User: The target is a DUF3168 domain-containing protein from Cytophagales.

Target sequence: MSVEEIIYTVLIENLELKDIFNGNILPLTSKKNILPCMLYQVYQVETNATKTSKSLKDDYILKLHIFSEDYKLMIDSVNIIKELLDFKELTDSEDNIIIDLIRFQSYTDEYEELPELYNRTLQFQFHQIRN

Starting minibinder: GPNEKKSNKELEKLIEEIIEAAGDPEEFERLVRRLAEGAEDEKQFEAVIDRGSQKISGPAPIKIMARIRKLYKMIVKELQ

Co-folded model of the target and the binder:
């Protein structure tokens, strides 16, 4: 399983998040346009291996973009996501540890006044163990 | 008049222009008004929005489409 597949699986299998977003937990490339929703994005961060040492772990950023017309719904989902991911190890379907310690780093907020739309983007850092 | 109603393809192209105008509030509203005047009803509007938005992805399109729908509802109410 890829890092993205593992992250999606953990999020969608949480019944509270699934109910909140009506199953609309989508990759960044999704063209679905429905509210409320959460978009997930993963990208690798270049590590400082300047002396030609090869790292046994790859550093990644996870961004979760939450969109909701309901402020409380957004806040509830954020709390659930933090409990679900912060300081966790994640495994593939064969119980191999693939994602080492996800750590919550920060969030940013935006509010679009005309449509009265709340947007919070959560940022986590994690390491992938190469297999 | 009857010549001001638009085909689905014409409305989908207008949506592309609206998206490109996202940074210009006056142009954005002007184009959404043309969309609202060109659409036969809300059913056509929603179908066109769904098809027009399929060409873009990511966080920004979510915000833009929410603005289009809100303005559309305000304009249609104004025109009644």
């Amino acid at each position: 399983m890829s890092v993205e597949e593992i992250i999606y699986t953990v999020l969608i299998e949480n019944l509270e998040l699934k109910d909140i977003f009506n199953g609309n937990i989508l990759p960044l490339t999704s063209k679905k346009n429905i509210l409320p929703c959460m978009l997930y994005q993963v990208y690798q961060v270049e590590t400082n291996a300047t002396k030609t040492s090869k790292s046994l772990k790859d550093d990644y950023i996870l961004k979760l973009h939450i969109f909701s017309e309901d402020y409380k719904l957004m806040i509830d989902s954020v709390n659930i996501i933090k409990e679900l991911l912060d300081f966790k190890e994640l495994t593939d379907s064969e119980d191999n540890i693939i994602i080492d310690l996800i750590r919550f780093q920060s969030y940013t907020d935006e509010y679009e006044e005309l449509p009265e739309l709340y947007n919070r983007t959560l940022q986590f850092q994690f390491h992938q163990i190469r297999n | 008049g009857p010549n001001e109603k638009k085909s689905n393809k014409e409305l989908e192209k207008l949506i592309e222009e609206i998206i490109e105008a996202a940074g210009d509030p006056e142009e954005f509203e002007r184009l959404v008004r043309r969309l609202a005047e060109g659409a036969e009803d809300e059913k056509q509007f929603e179908a066109v929005i769904d098809r027009g938005s399929q060409k873009i992805s990511g966080p920004a399109p979510i915000k833009i489409m929410a603005r289009i729908r809100k303005l559309y509802k305000m304009i249609v109410k104004e025109l009644q």

Model: All structures and changes in binding described here are predicted, not measured.

User: Could the binder mutation P59E weaken the interaction with the target?

Model: Unlikely; it is predicted to strengthen it, and this mutant becomes the template. In binder helix 4, proline rests against target L28, L39, H65 and F67, whereas glutamate keeps only H65 and F67. Nearby, binder G58 gains a backbone hydrogen bond with target S30, and binder I62 reaches target L39, though some packing against target K31 and N119 goes. Replacing the rigid proline may let the preceding loop settle more closely against the target.

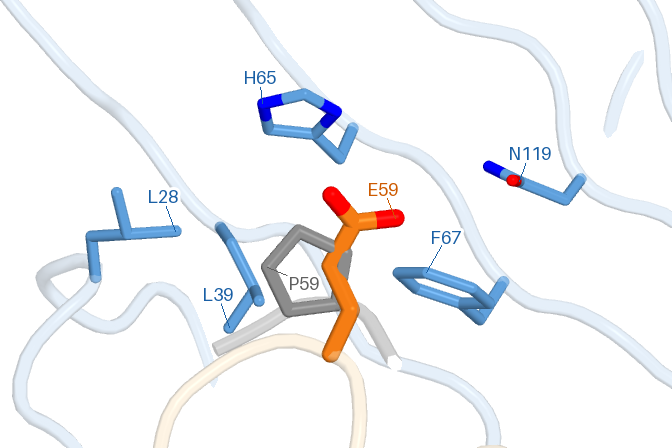
P59E beside target L28, L39, H65, F67 and N119, with the old side chain gray, the new one orange and target residues blue. Here and below, any dashes link polar atoms that lie close in one sampled model; the text counts only contacts that most of the models share.

User: True or false: with E59D, the binder no longer binds as well as the template.

Model: True, it is predicted to bind less well, so E59 stays. Aspartate leaves target H65 and F67 for L28. Binder G58 loses its backbone hydrogen bonds with target L28 and S30, while new ones form from binder I56 and A60. The charge is the same, which suggests that side-chain reach matters.

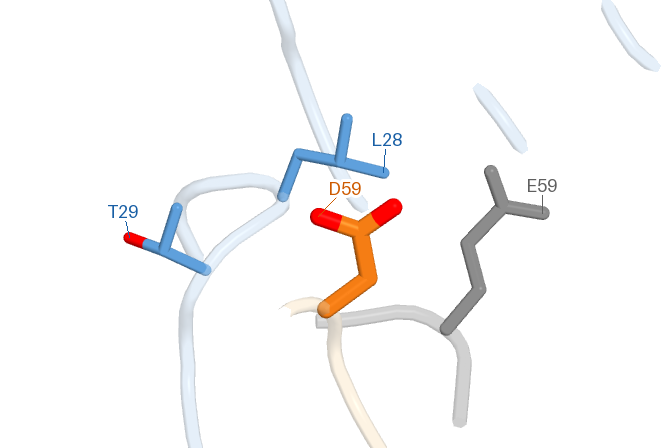
E59D near target L28 and T29, with the old binder laid onto the new pose.

User: Does I62M leave binding unchanged?

Model: No, predicted binding drops sharply. The isoleucine in helix 4 sits against a hydrophobic patch on the target's strands, made of C37, L39 and F67. Methionine keeps target C37 and F67 but trades L39 for the polar N33. A compact, branched side chain probably fits this patch better than a longer, flexible one.

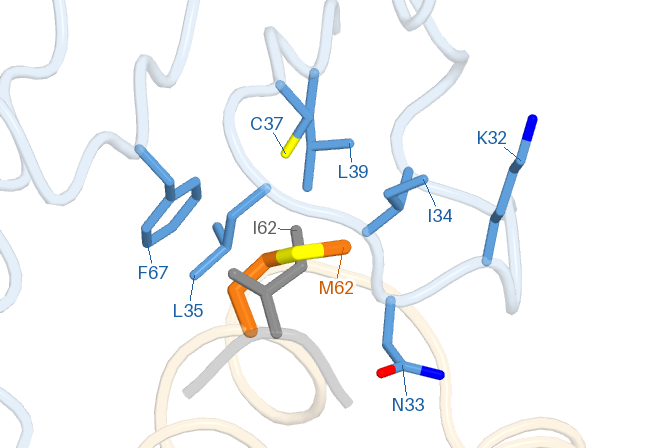
I62M among target N33, L35, C37, L39 and F67.

User: Could R69V weaken the interaction?

Model: Yes, it is expected to weaken it greatly. Arginine reaches from helix 4 to hydrogen-bond with target N33, while valine makes no lasting contact. The backbone bond between binder G58 and target S30 also disappears. A short, nonpolar side chain apparently cannot replace this polar link to the target's loop.

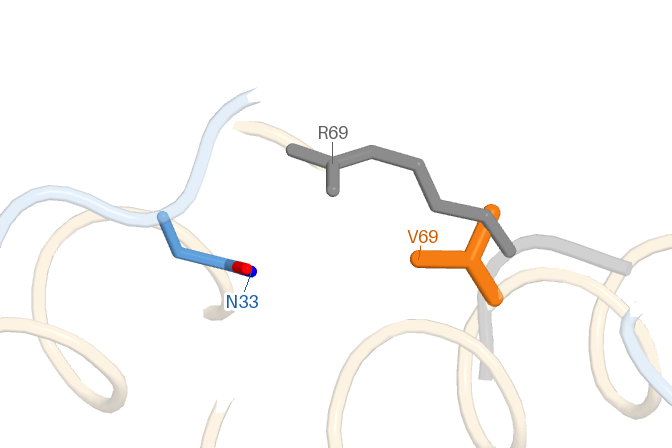
R69V beside target N33.

User: True or false: P61K makes the binder bind less well than the template.

Model: False; it is predicted to bind about as well, and the template keeps P61. This helix 4 proline lies against target K31. Lysine retains that contact, hydrogen-bonds to the same residue's backbone and touches target N33. Meanwhile, binder I62 exchanges target L39 for N33, so the gains and losses may cancel.

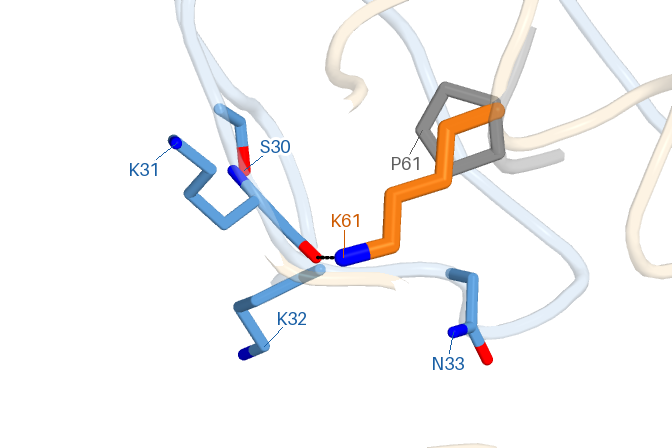
P61K alongside target S30, K31, K32 and N33.

User: Does P61Y leave binding as it is?

Model: No, computed binding goes down. Tyrosine also bonds to the backbone of target K31, and extends proline's contact to target K32 and N33. As with lysine, binder I62 loses target L39, but here binder R69 also loses its hydrogen bond to target N33. The bulky ring may cost its neighbors more than it adds.

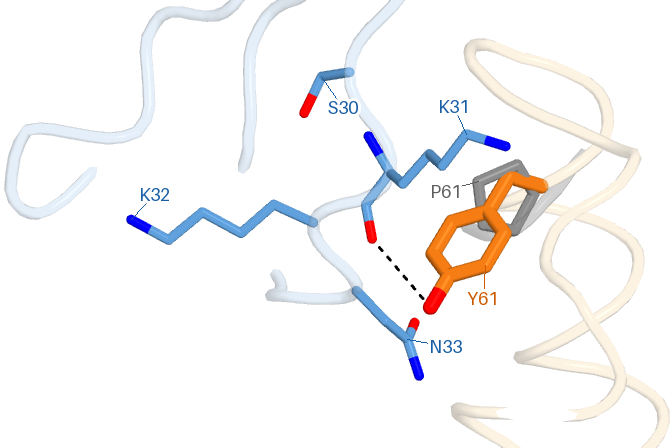
P61Y alongside the target loop from S30 to N33.

User: Could I49Y loosen the binder's hold?

Model: Yes, the prediction is a weaker hold. Position 49, in binder helix 3, only grazes target N33 with either side chain. Other contacts shift: among them, binder G58 loses its bond to target S30, and binder I62 exchanges target C37 for N33. The effect seems indirect, perhaps through the way the binder's helices fit together.

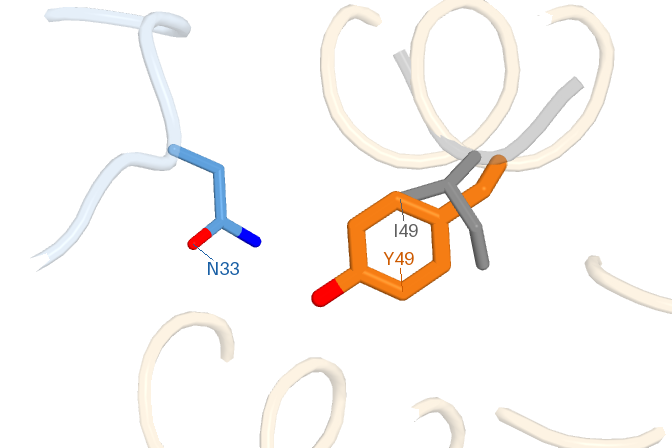
I49Y near target N33.

User: True or false: with A66G, binding falls below that of the template.

Model: True, it is predicted to fall far below. Alanine's methyl group sits against target P115, which glycine hardly reaches, and binder K63 loses contact with target E112. Glycine probably both leaves a gap at the interface and makes helix 4 less stable.

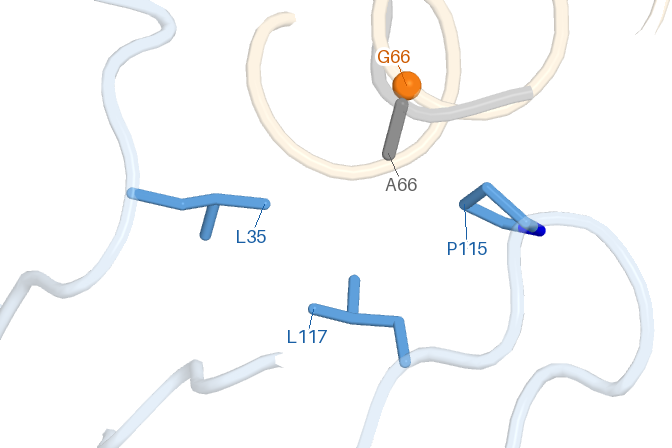
A66G with target L35, P115 and L117.

User: Does S53E leave binding unchanged?

Model: No, predicted binding goes down steeply. In the template, this helix 3 serine hydrogen-bonds to target N33 and the backbone of target K31. The mutant cannot be placed reliably on the target, so its contacts are unknown. Glutamate may be too large here, and it cannot donate a hydrogen bond as serine does.

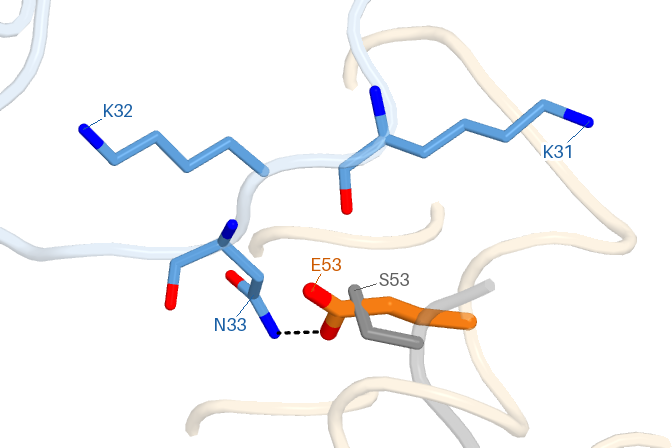
S53E with target K31, K32 and N33.

User: Could I62Y weaken the interaction?

Model: Yes, a large loss is predicted. Isoleucine fits against target C37, L39 and F67, but with tyrosine no trustworthy bound arrangement emerges. Taken with I62M, this suggests that the patch has little tolerance for a longer or bulkier side chain.

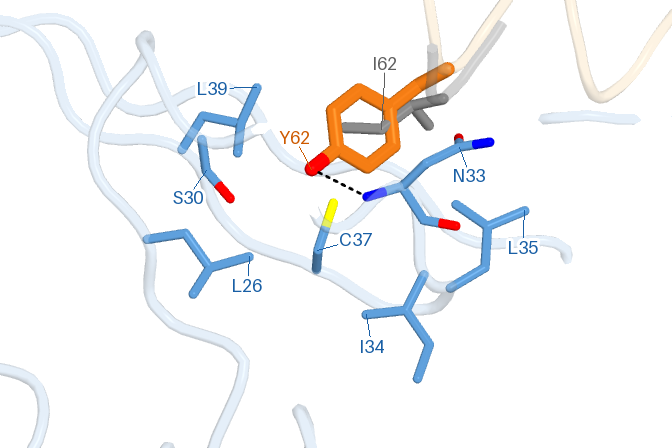
I62Y among target S30, N33, L35, C37 and L39.

User: True or false: with M65A, the binder no longer binds as well as the template.

Model: False; it is predicted to bind better, and the template now carries P59E/M65A. Both methionine and alanine touch target N33 from helix 4, so the contacts do not explain the gain. Alanine favors helices and has no flexible side chain to immobilize on binding, either of which might help.

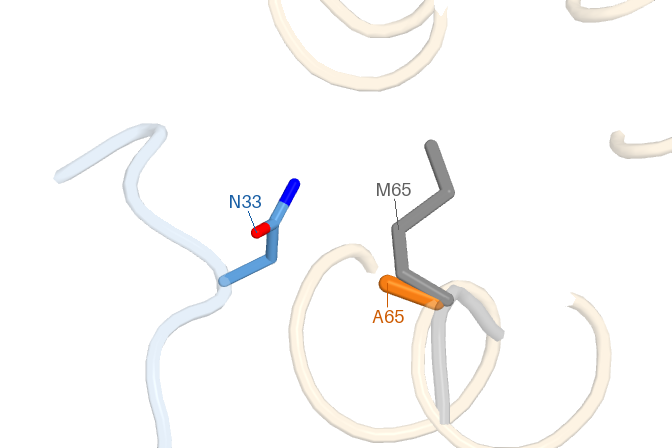
M65A beside target N33.

User: Does binding stay the same with I56D?

Model: No, modelled binding decreases. Either residue at this binder loop position only brushes target K31. Target N33 exchanges its hydrogen bond with binder D50 for one with binder S53, and binder K63 loses contact with target E112. Replacing a hydrophobic side chain with a charged one may reshape the loop.

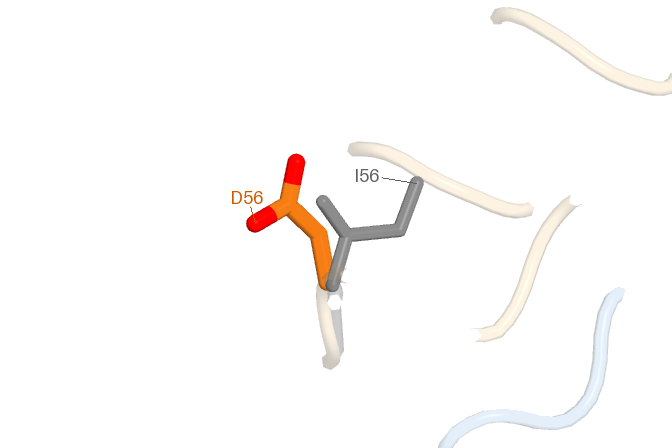
I56D, with no target residue close enough to be drawn.

User: Could S53E weaken the interaction now that the template has A65?

Model: Yes, it is again expected to weaken it severely. In this template, serine only skims target N33, and glutamate forms a hydrogen bond to it. However, binder D50 loses its own bond to that residue, and binder P61 comes away from target K31. The larger side chain seems to displace more useful contacts than the one it makes.

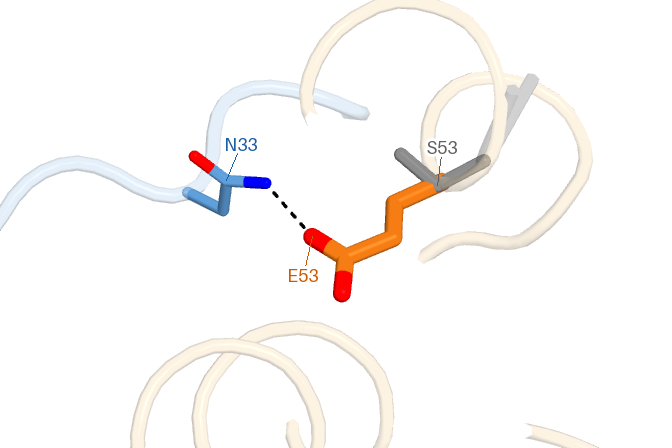
S53E beside target N33.

User: True or false: the E59W mutant binds less well than the template.

Model: True, its predicted binding is weaker. Tryptophan keeps target F67 but swaps target H65 for L28. Aspartate also loses that histidine, so glutamate may offer a useful combination of length and polarity beside it. Touching it cannot be the whole explanation, since the original proline does so too.

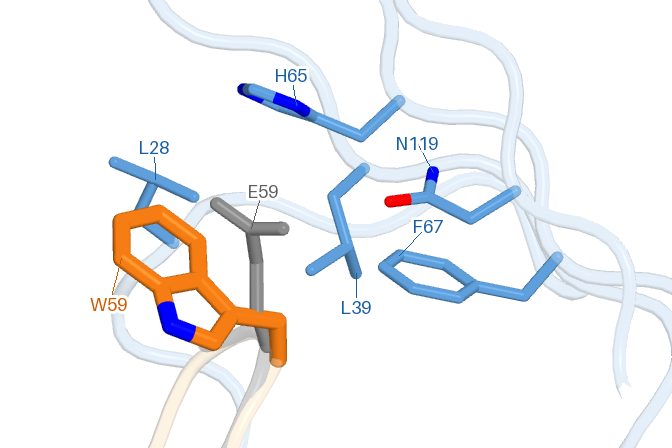
E59W with target L28, L39, H65, F67 and N119.

User: Does K63F leave binding unchanged?

Model: No, computed binding falls a long way. Lysine in helix 4 lies along target F67 and E112 and forms a salt bridge with target E110. Phenylalanine touches all of these, plus target L117 and N119, but cannot form the bridge. Hydrogen bonds from binder D50 and G58 to target N33 and S30 also go. Covering acidic residues with an uncharged ring probably costs more than the wider contact returns.

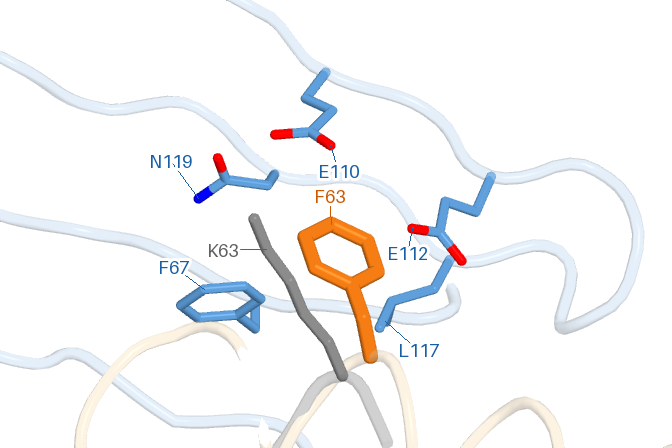
K63F among target F67, E110, E112, L117 and N119.

User: Could I49V weaken binding?

Model: Yes, it is predicted to do so. Valine, like isoleucine, scarcely meets target N33. Binder S53 gains a hydrogen bond to that residue and binder I62 gains contact with target L35, so the contacts offer no clear reason for the decline.

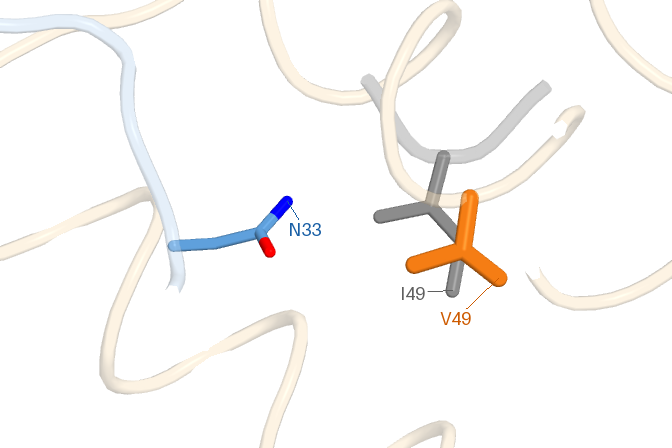
I49V near target N33.

User: True or false: with I56G, the binder holds the target less well than the template does.

Model: True, the modelled hold is weaker. Isoleucine has only a glancing contact with target K31, while glycine's backbone hydrogen-bonds to it. Among other shifts, binder Q54 and D50 lose their bonds to target K31 and N33, and binder E59 slips off target H65. As with I56D, the loop may need isoleucine to keep its shape.

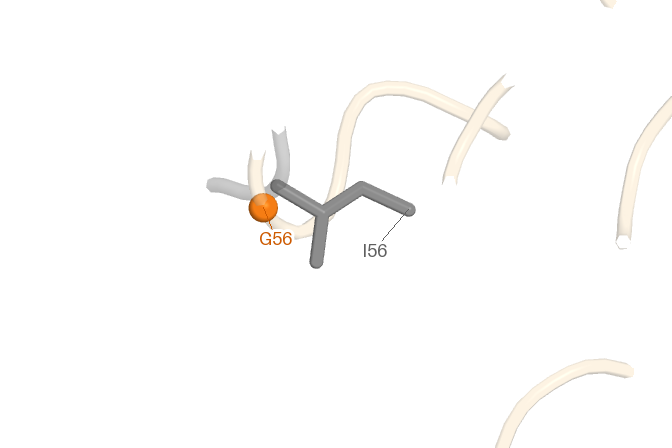
I56G, with no target residue near enough to be shown.

User: Does I49S leave binding unchanged?

Model: No, predicted binding is much weaker. Serine gives up even isoleucine's faint contact with target N33. Binder D50 and G58 lose their bonds to target N33 and S30, and binder P61 leaves target K31. With tyrosine and valine also faring worse, isoleucine's size and hydrophobicity may support the binder's own structure.

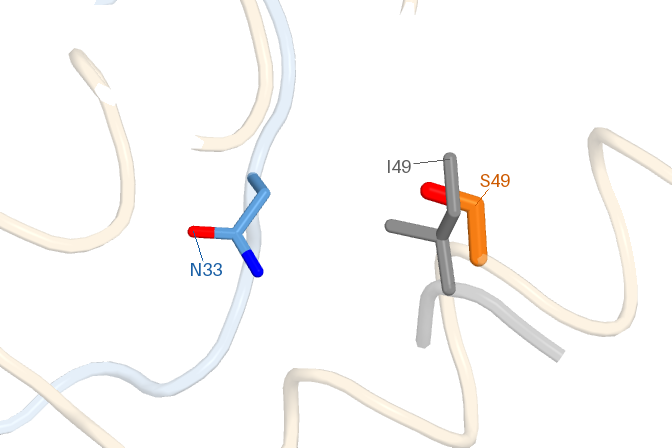
I49S near target N33.

User: Which design comes out best overall?

Model: P59E/M65A, which is predicted to bind far better than the starting design and has a confidently modelled interface.

Its sequence is: GPNEKKSNKELEKLIEEIIEAAGDPEEFERLVRRLAEGAEDEKQFEAVIDRGSQKISGEAPIKIAARIRKLYKMIVKELQ

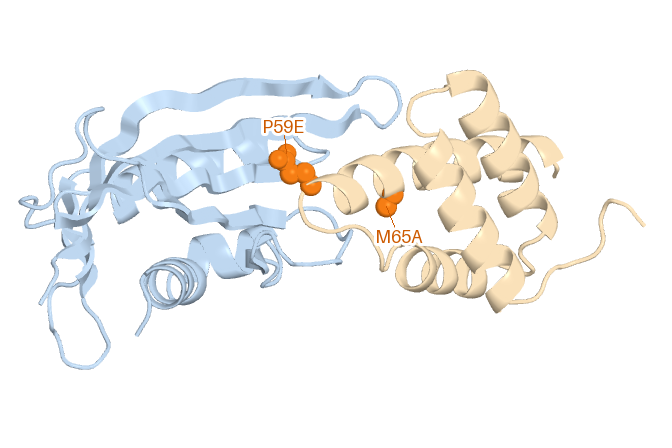
The whole final complex, with the target pale blue, the binder pale orange and the P59E/M65A side chains as orange spheres.

User: What does this target want from a binder?

Model: The predictions favor an interface carried by helix 4 and the loop before it. Against the target's strands, they favor binder E59 at target H65 and F67, and a branched, hydrophobic I62 on the target's C37, L39 and F67 patch. Binder K63 supplies a positive charge for target E110. Alanine suits binder positions 65 and 66, beside target N33 and P115 respectively. Binder R67, K70 and L71 cover the target's L114 and P115 loop, though no mutant tests them.

Along the target loop from L28 to N33, the favored design makes hydrogen bonds through the backbone of binder G58 and Q54 and through binder D50 and the long, polar R69. The predictions also favor a small serine at binder position 53 and isoleucine at 49 and 56, despite their slight contact with the target. Binder position 61 accepts proline or lysine.

In the binder, they argue against extra bulk at 53 or 62, aromatic rings at 49, 59, 61 or 63, and glycine at 56 or 66. They also disfavor aspartate at 56 or 59 and shorter side chains at 49 or 69. New contacts are not expected to improve binding reliably when they come at the cost of the salt bridge or the existing hydrogen bonds.